# Mutational analysis of a nanobody against a gammaproteobacterial toxin

The target was a toxin from Gammaproteobacteria.

Target sequence: MYELSEAAAKDIEQILQRSIVDFGLAQTEIYFHSLKTCLELLGENPGMGGGADDIRQGYRRFAHESHVIFYRASEQGILVVRILHKRMDANKHIEK

Starting nanobody, numbered sequentially rather than by an antibody scheme: EVQLVESGGGLVQAGGSLRLSCVASGITISGKRLAWYRQPPGNERDWVATIDGDLLFYADSVKGRFTVSRDNAKNTLYLQMNSLEPEDTATYYCWDSRSKIWGQGTLVTVSS

Computed backbone of the complex, before any changes:
Amino acid sequence: MYELSEAAAKDIEQILQRSIVDFGLAQTEIYFHSLKTCLELLGENPGMGGGADDIRQGYRRFAHESHVIFYRASEQGILVVRILHKRMDANKHIEK
Amino acid sequence: EVQLVESGGGLVQAGGSLRLSCVASGITISGKRLAWYRQPPGNERDWVATIDGDLLFYADSVKGRFTVSRDNAKNTLYLQMNSLEPEDTATYYCWDSRSKIWGQGTLVTVSS
């Protein structure tokens, strides 16, 4: 099971809005379904991602398409902290 | 009773290829979420790949080299492994997310 931080939820909204502009509604629905499935898999298997201790102790990361999912373990699976574009500097966008 | 039976493991030289099979019984795999895991000698079981409907997901270490697929008529999950490296040496397991059943595993050894 996965939970979204407020920041991660806003990240998803912004990703979907940009995707609609760049690729249209139909492609965005496919991407959103794929993203949701990816988050579900991370919740079922928190070890899927690589370490991200360079950003913050205990954080992990998993690349999905053009984005990187940053998350940490929680009692019920994972907490998704942020979802950032691959070209963004995670140190500038993730609070420590 | 749900059973998953892996096969196709063996000894292969680095750079080689193998195709693993996981035959399912007691469940229908069509459209379901199924995965491959591997356990290197002396280490914990690591996720390798997942298929969920038409969606495919891979660990970074295997992207571009491994392909997961299924044959619904044979009720069989496959893992095509190309460009094998010694670090791919492990016992490979298939896993069904709904029943939470593991197969018994098939050993893959990659020599340098």

All structures were modelled, and every verdict on binding was a prediction drawn from those models, not a measurement.

## 1. D52Y

The first mutant replaced D52, a CDR2 aspartate of the nanobody that rested against target T37, with tyrosine. Predicted binding was reduced, and the starting design remained the baseline. The mutant could not be placed reliably on the toxin, so the tyrosine had no contacts to interpret. Its ring may have been hard to accommodate in this setting.

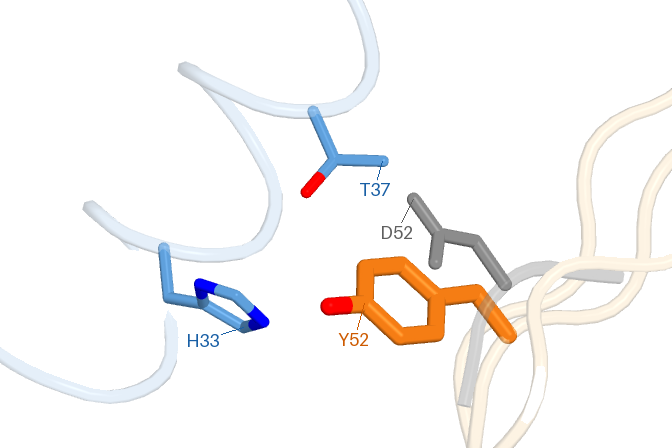
D52Y beside target H33 and T37, with the old side chain in gray, the new one in orange and target residues in blue. Only one of the repeated predictions is pictured each time, with dashes for its possible hydrogen bonds; some don't hold up in repeat predictions, and the text doesn't count them.

## 2. R33Y

R33 in CDR1 formed salt bridges with target E40 and E44, and R33Y exchanged it for a neutral aromatic residue. The calculation disfavored this mutant and gave it no dependable binding geometry. Tyrosine can donate a hydrogen bond but cannot balance the charge of the glutamates, which probably accounted for the result.

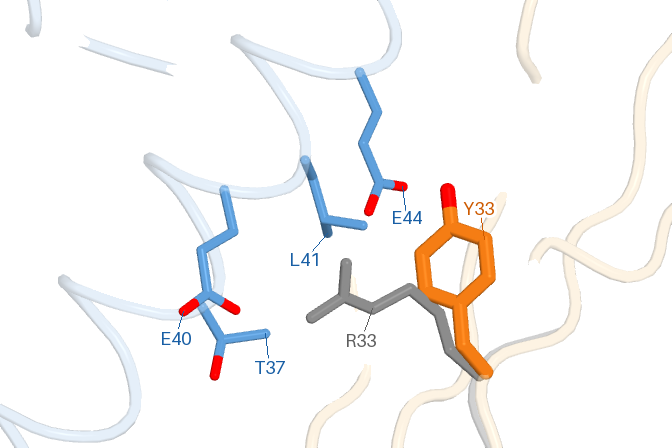
R33Y laid onto the pose of the earlier design, with target T37, E40, L41 and E44.

## 3. R33N

The same arginine, paired with target E40 and E44, was next changed to the shorter, polar asparagine. This mutant was inferior to the baseline by the score, and its position on the toxin was uncertain. Polarity alone seemed a poor substitute for the reach and positive charge of arginine.

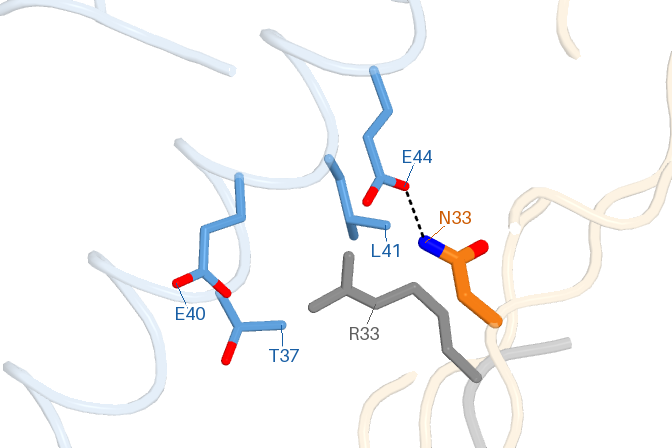
R33N with target T37, E40, L41 and E44.

## 4. S97K/K100Q

S97K/K100Q introduced a lysine at one CDR3 position and replaced another with glutamine. Neither S97 nor K100 had been in steady contact with the toxin. Predicted binding improved, and the double mutant became the baseline.

K97 formed a salt bridge with target E44, whereas Q100 found no lasting partner. The net charge was unaltered, so the gain plausibly came from moving a positive charge within reach of the glutamate. This mutant alone could not separate the two mutations, however.

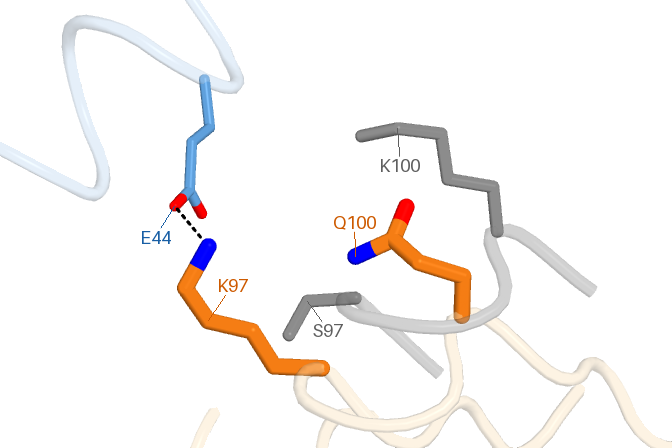
S97K/K100Q with target E44.

## 5. G31N

G31N added an amide side chain at a CDR1 glycine that made no persistent contact with the target. Predicted binding was essentially unchanged, and the mutation was not kept. N31 did not engage the toxin either, suggesting that the position lay outside the binding surface.

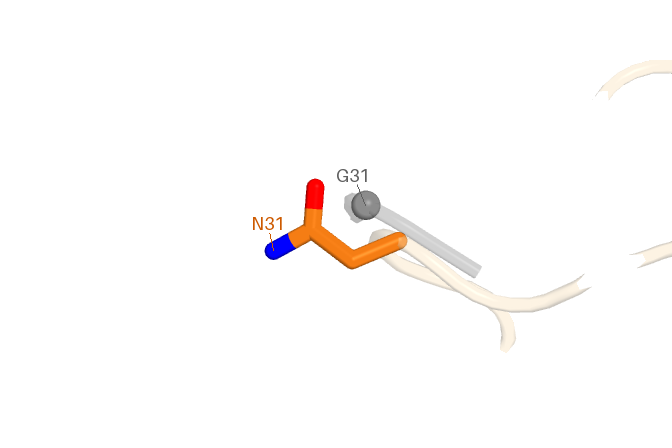
G31N, with no target residue near enough to be drawn.

## 6. T50K

T50 in CDR2, which lay against target L41, was mutated to lysine. The mutant was strongly disfavored by the calculation. No trustworthy model of the complex emerged, but a long, charged side chain would be expected to fit badly beside a leucine. It could both crowd the interface and lose its hydration without gaining a countercharge.

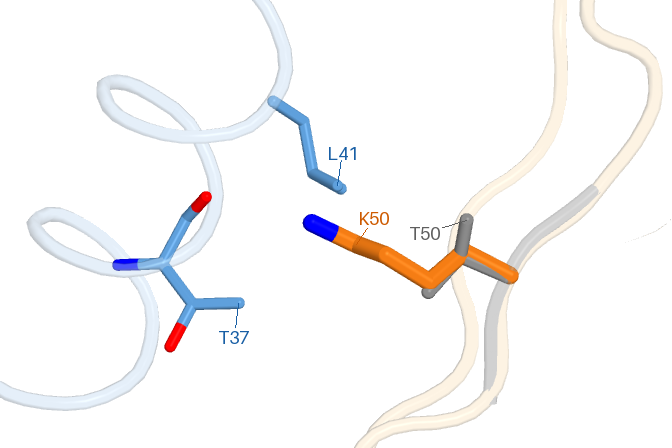
T50K superimposed on the earlier design's pose, with target T37 and L41.

## 7. L55Y

In the baseline, L55 of CDR2 touched target S34. Changing this leucine to tyrosine reduced predicted binding, so L55 was retained. Y55 kept the contact with S34 and also reached target I30 and H33. The contacts did not explain the decline, but they showed that a broader footprint need not give a better prediction.

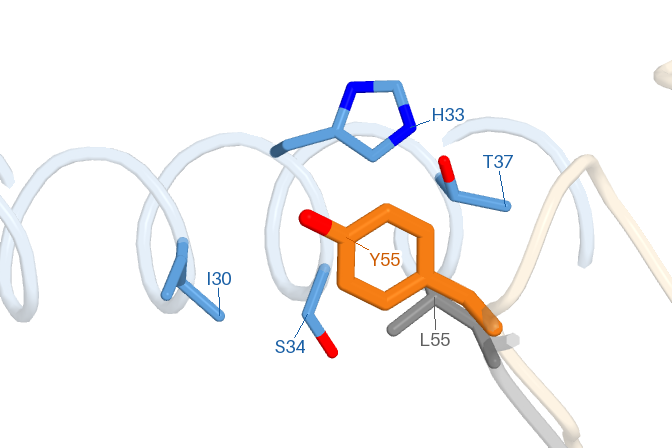
L55Y with target I30, H33, S34 and T37.

## 8. R33G

R33G removed the CDR1 side chain that bridged to target E40 and E44, this time in a nanobody carrying K97. By the score, the mutant was inferior, and it had no well-defined placement. Glycine may have loosened the loop, but the feature it shared with tyrosine and asparagine was the missing positive charge. K97 apparently did not make the arginine redundant in this baseline.

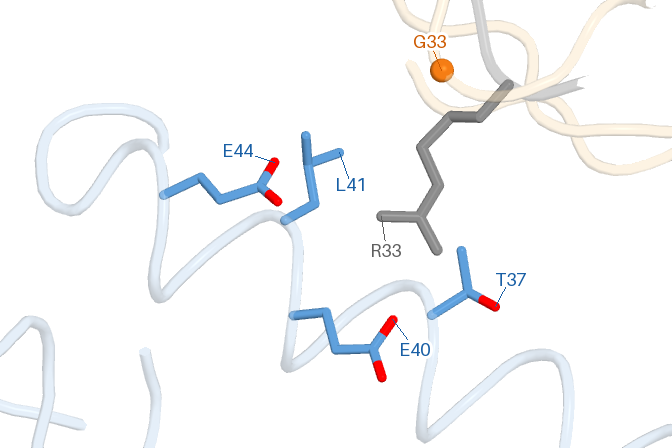
R33G with target T37, E40, L41 and E44.

## 9. R33I/F57S

R33I/F57S altered both CDR1 and CDR2. R33 had paired with target E40 and E44, while F57 had lain across target T37, C38 and L41. Predicted binding was greatly reduced, and neither new residue could be assigned reliable contacts. The mutant gave up a charged group and an aromatic ring together, so the loss could not be apportioned between them.

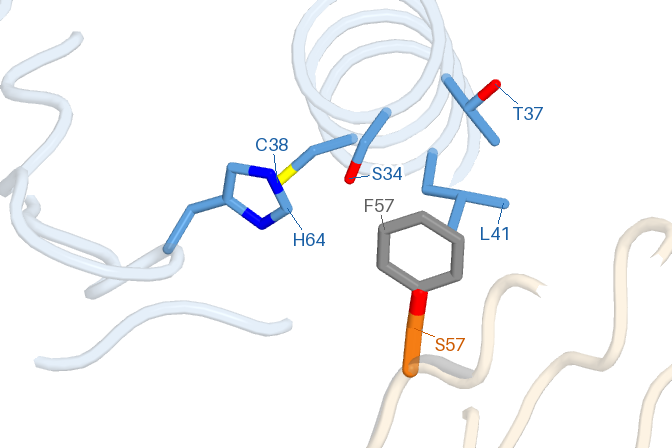
The F57S mutation of the double mutant, laid onto the earlier design's pose, with target S34, T37, C38, L41 and H64.

## 10. K97L

K97L put a hydrophobic leucine in place of the CDR3 lysine that formed a salt bridge with target E44. This mutant was far inferior by the score, and the model settled on no convincing arrangement. Leucine offers aliphatic bulk but cannot pair with a carboxylate, which pointed to the charged tip of lysine as the useful feature.

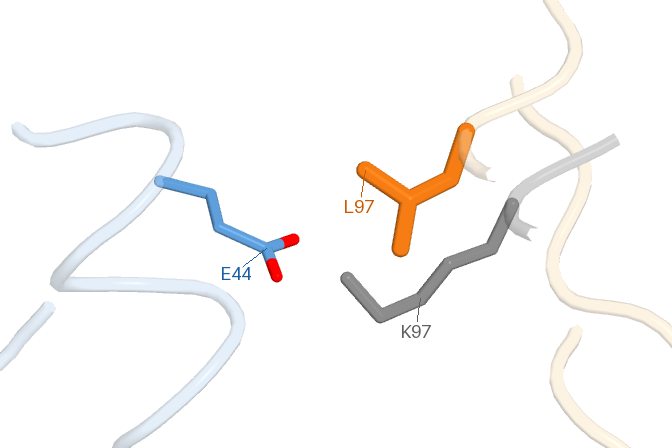
K97L with target E44.

## 11. F57L

The CDR2 phenylalanine covering target T37, C38 and L41 was changed to leucine. The calculation heavily disfavored the mutant, leaving its orientation on the toxin unresolved. Hydrophobicity alone appeared insufficient here. A smaller, branched side chain probably could not cover this stretch of helix as a flat ring did.

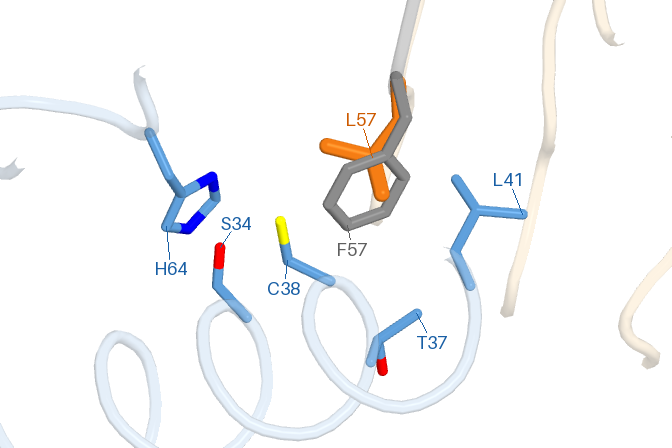
F57L with target S34, T37, C38, L41 and H64.

## 12. Q100K

Q100K restored the original lysine at a CDR3 position with no steady target contact, while leaving K97 in place. The mutant was about level with the baseline by the score, and Q100 was kept. K100 again had no stable partner on the toxin. Since this mutant differed from the starting design only by S97K, it attributed the gain of mutant 4 to that mutation.

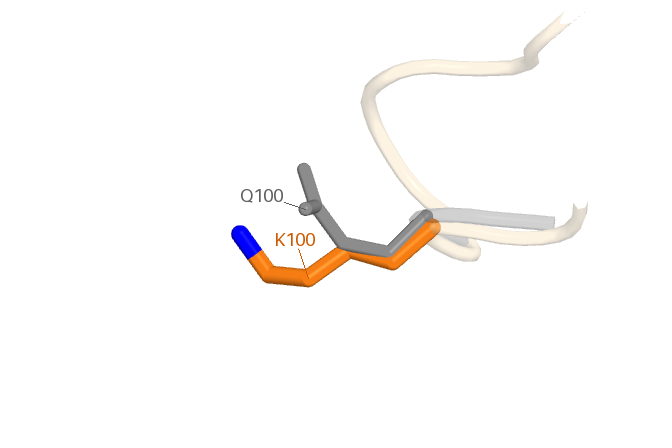
Q100K, with no target residue close enough to appear.

## 13. F57S

F57S was now made alone, substituting a small hydroxyl-bearing side chain for the ring that contacted target T37, C38 and L41. Predicted binding fell sharply, and no reliable complex was obtained. Losing the nonpolar cover over the helix was the likely cause. F57S could therefore have sufficed for the large decline in mutant 9, although the effect of R33I itself remained unknown.

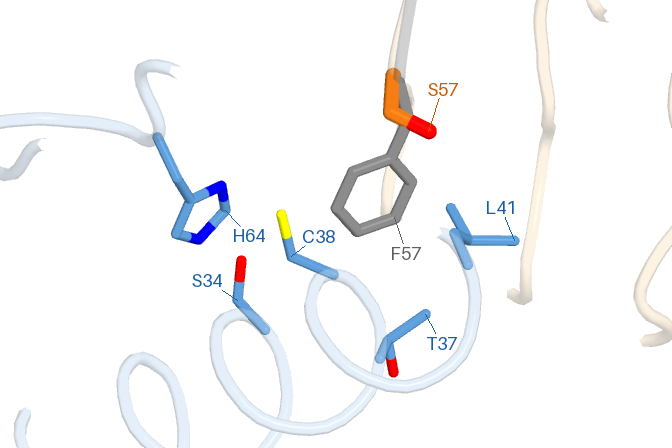
F57S overlaid on the earlier design's pose, with target S34, T37, C38, L41 and H64.

## 14. F57Y

F57Y preserved the CDR2 ring that met target T37, C38 and L41 and added a hydroxyl at its tip. The mutant was disfavored by the calculation, though less severely than F57L or F57S. Its contacts could not be established. Taken together, the substitutions suggested a close-fitting, largely nonpolar site that preferred an aromatic ring but had little room, or no suitable partner, for the hydroxyl.

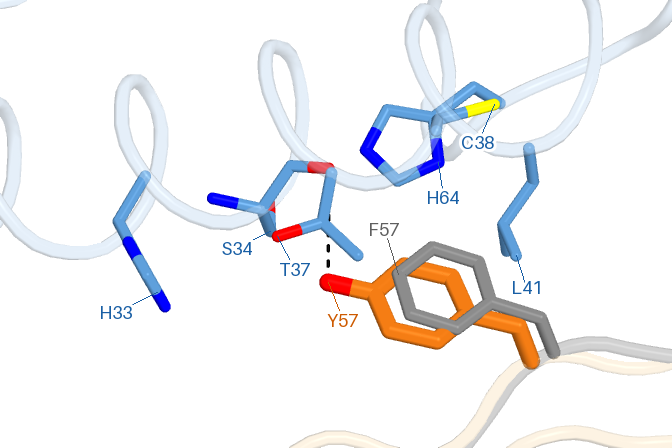
F57Y with target H33, S34, T37, C38, L41 and H64.

## 15. T50G

T50G removed the CDR2 threonine side chain that touched target L41. Predicted binding was greatly improved, and this mutant became the baseline.

G50 made no steady contact of its own, but new interactions appeared elsewhere. Nanobody A59 settled against target M48, and framework residue D60 formed a backbone-to-backbone hydrogen bond with M48 while also touching target G49. The branched threonine may have held the two surfaces apart, or glycine may have let the backbone adjust. A need for space at position 50 would also account for the large penalty with lysine.

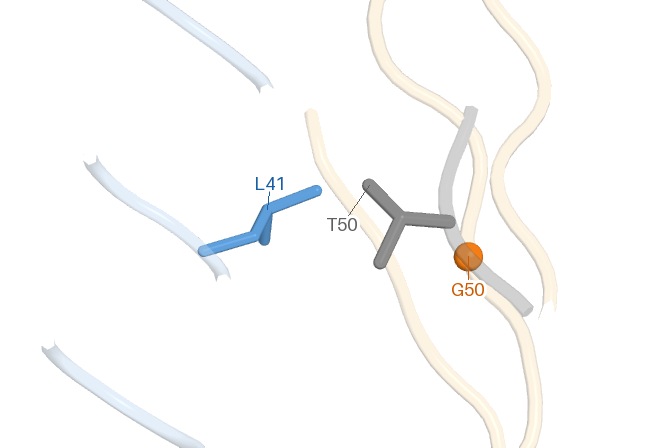
T50G with target L41.

## 16. K97S

On the new baseline, K97S returned the CDR3 lysine paired with target E44 to the original serine. The reversion was far inferior by the score, so K97 stayed. S97 made no persistent contact with the toxin. Neither a small polar residue nor a hydrophobic one had been able to replace lysine, supporting the inference that the salt bridge mattered, even after the gain from T50G.

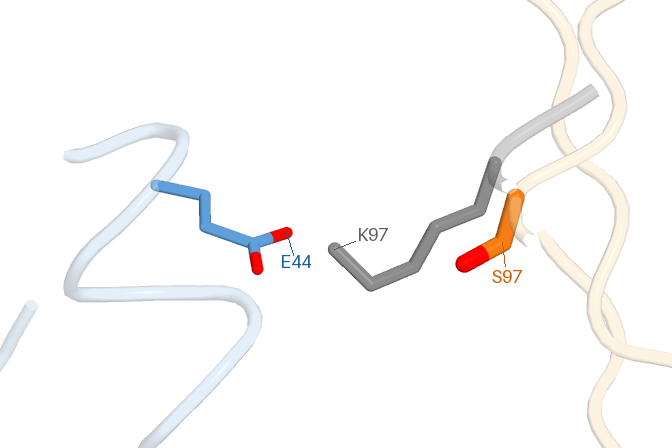
K97S with target E44.

## 17. D52Y

D52Y was tested again, now in a nanobody carrying T50G/S97K/K100Q, where the CDR2 aspartate still rested on target T37. This time the calculation favored the mutation, and it was carried forward into the baseline.

Y52 lay against target L41, while the salt bridge between nanobody R33 and target E44 was lost. Covering the leucine with an aromatic ring may have outweighed that loss. The contrast with mutant 1 showed that the effect depended on the rest of the sequence. Removal of T50, which had also touched L41, plausibly made room for the ring, although the two backgrounds differed in CDR3 as well.

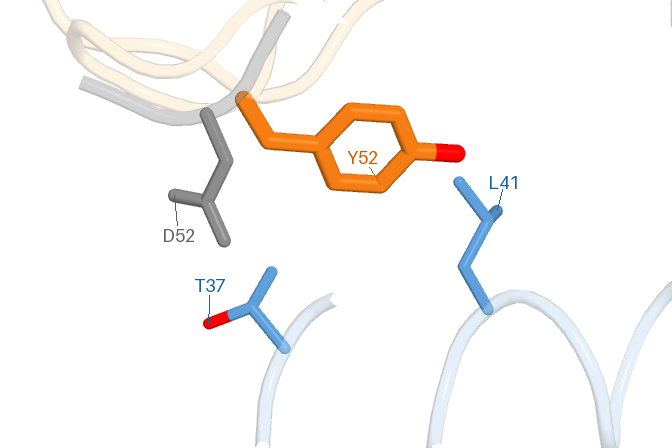
D52Y with target T37 and L41.

## 18. G31N

G31N was repeated on the baseline containing Y52, in which the CDR1 glycine still had no regular contact with the toxin. The calculation showed no clear preference, and glycine was retained. As before, the asparagine gained no steady contact, consistent with a position that contributed little to the interface.

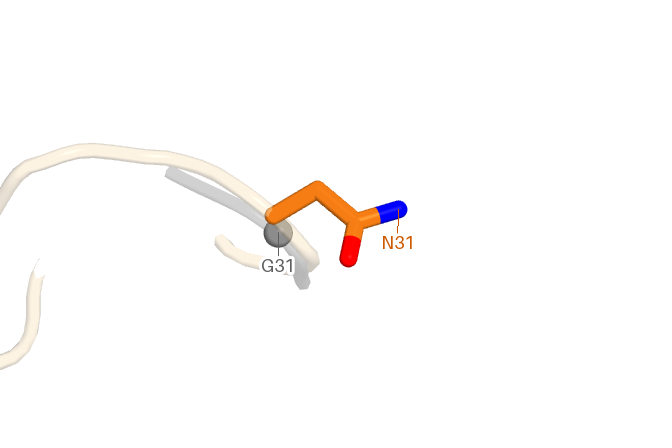
G31N, with no target residue within drawing distance.

## 19. R98Q

R98Q neutralized a CDR3 arginine that adjoined K97 but had no lasting partner on the target. Predicted binding stayed about the same, and the mutation was not adopted. Q98 likewise made no stable contact. Together with the result at position 100, this suggested that positive charge in CDR3 helped through a specific pairing more than through general attraction.

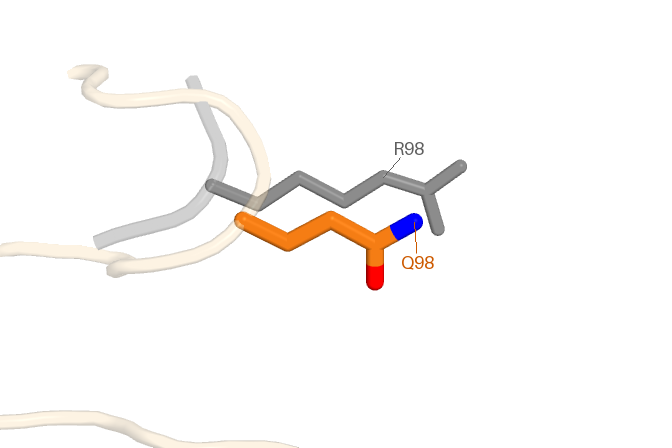
R98Q, with no target residue near enough to be shown.

## The final design and the preferences of the target

The best design was mutant 17, which carried T50G/D52Y/S97K/K100Q and was far superior to the starting nanobody by the score.

Final sequence: EVQLVESGGGLVQAGGSLRLSCVASGITISGKRLAWYRQPPGNERDWVAGIYGDLLFYADSVKGRFTVSRDNAKNTLYLQMNSLEPEDTATYYCWDKRSQIWGQGTLVTVSS

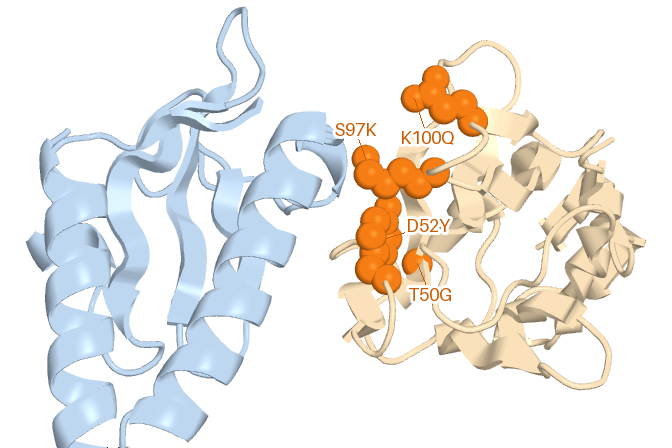
The whole final complex, with the target in pale blue, the nanobody in pale orange and side chains that differ from the start as orange spheres.

The final interface was modelled with confidence. CDR2 covered a helical face of the toxin, with L55 on target S34 and T37, F57 on target T37, C38 and L41, and Y52 on target L41. In the framework, Y37 formed a hydrogen bond with target N45, and W47 lay against target L41, N45 and M48. Nanobody A59 and D60 engaged the target segment from M48 to G50, while nanobody K63 touched target F62 and hydrogen-bonded to the backbone of target A63. Nanobody Y37, W47, A59, D60 and K63 were never mutated, so their importance was inferred from contacts alone.

The predictions favored a binder with phenylalanine at position 57, lysine at 97 to pair with target E44, and glycine at 50, apparently to allow a close approach. Leucine was preferred to tyrosine at 55, and tyrosine was preferred to aspartate at 52 only once the other retained mutations were present. Arginine at 33 was favored over every replacement tried, although those comparisons preceded T50G and D52Y, and it was not among the final contacts. The substitutions at 31, 98 and 100 made little difference.

The changes to avoid, according to the calculation, were a long, charged residue at 50, an uncharged residue at 97, and removal or hydroxylation of the ring at 57. Overall, predicted binding was best with aromatic side chains fitted around target L41 and a positive charge placed to reach target E44.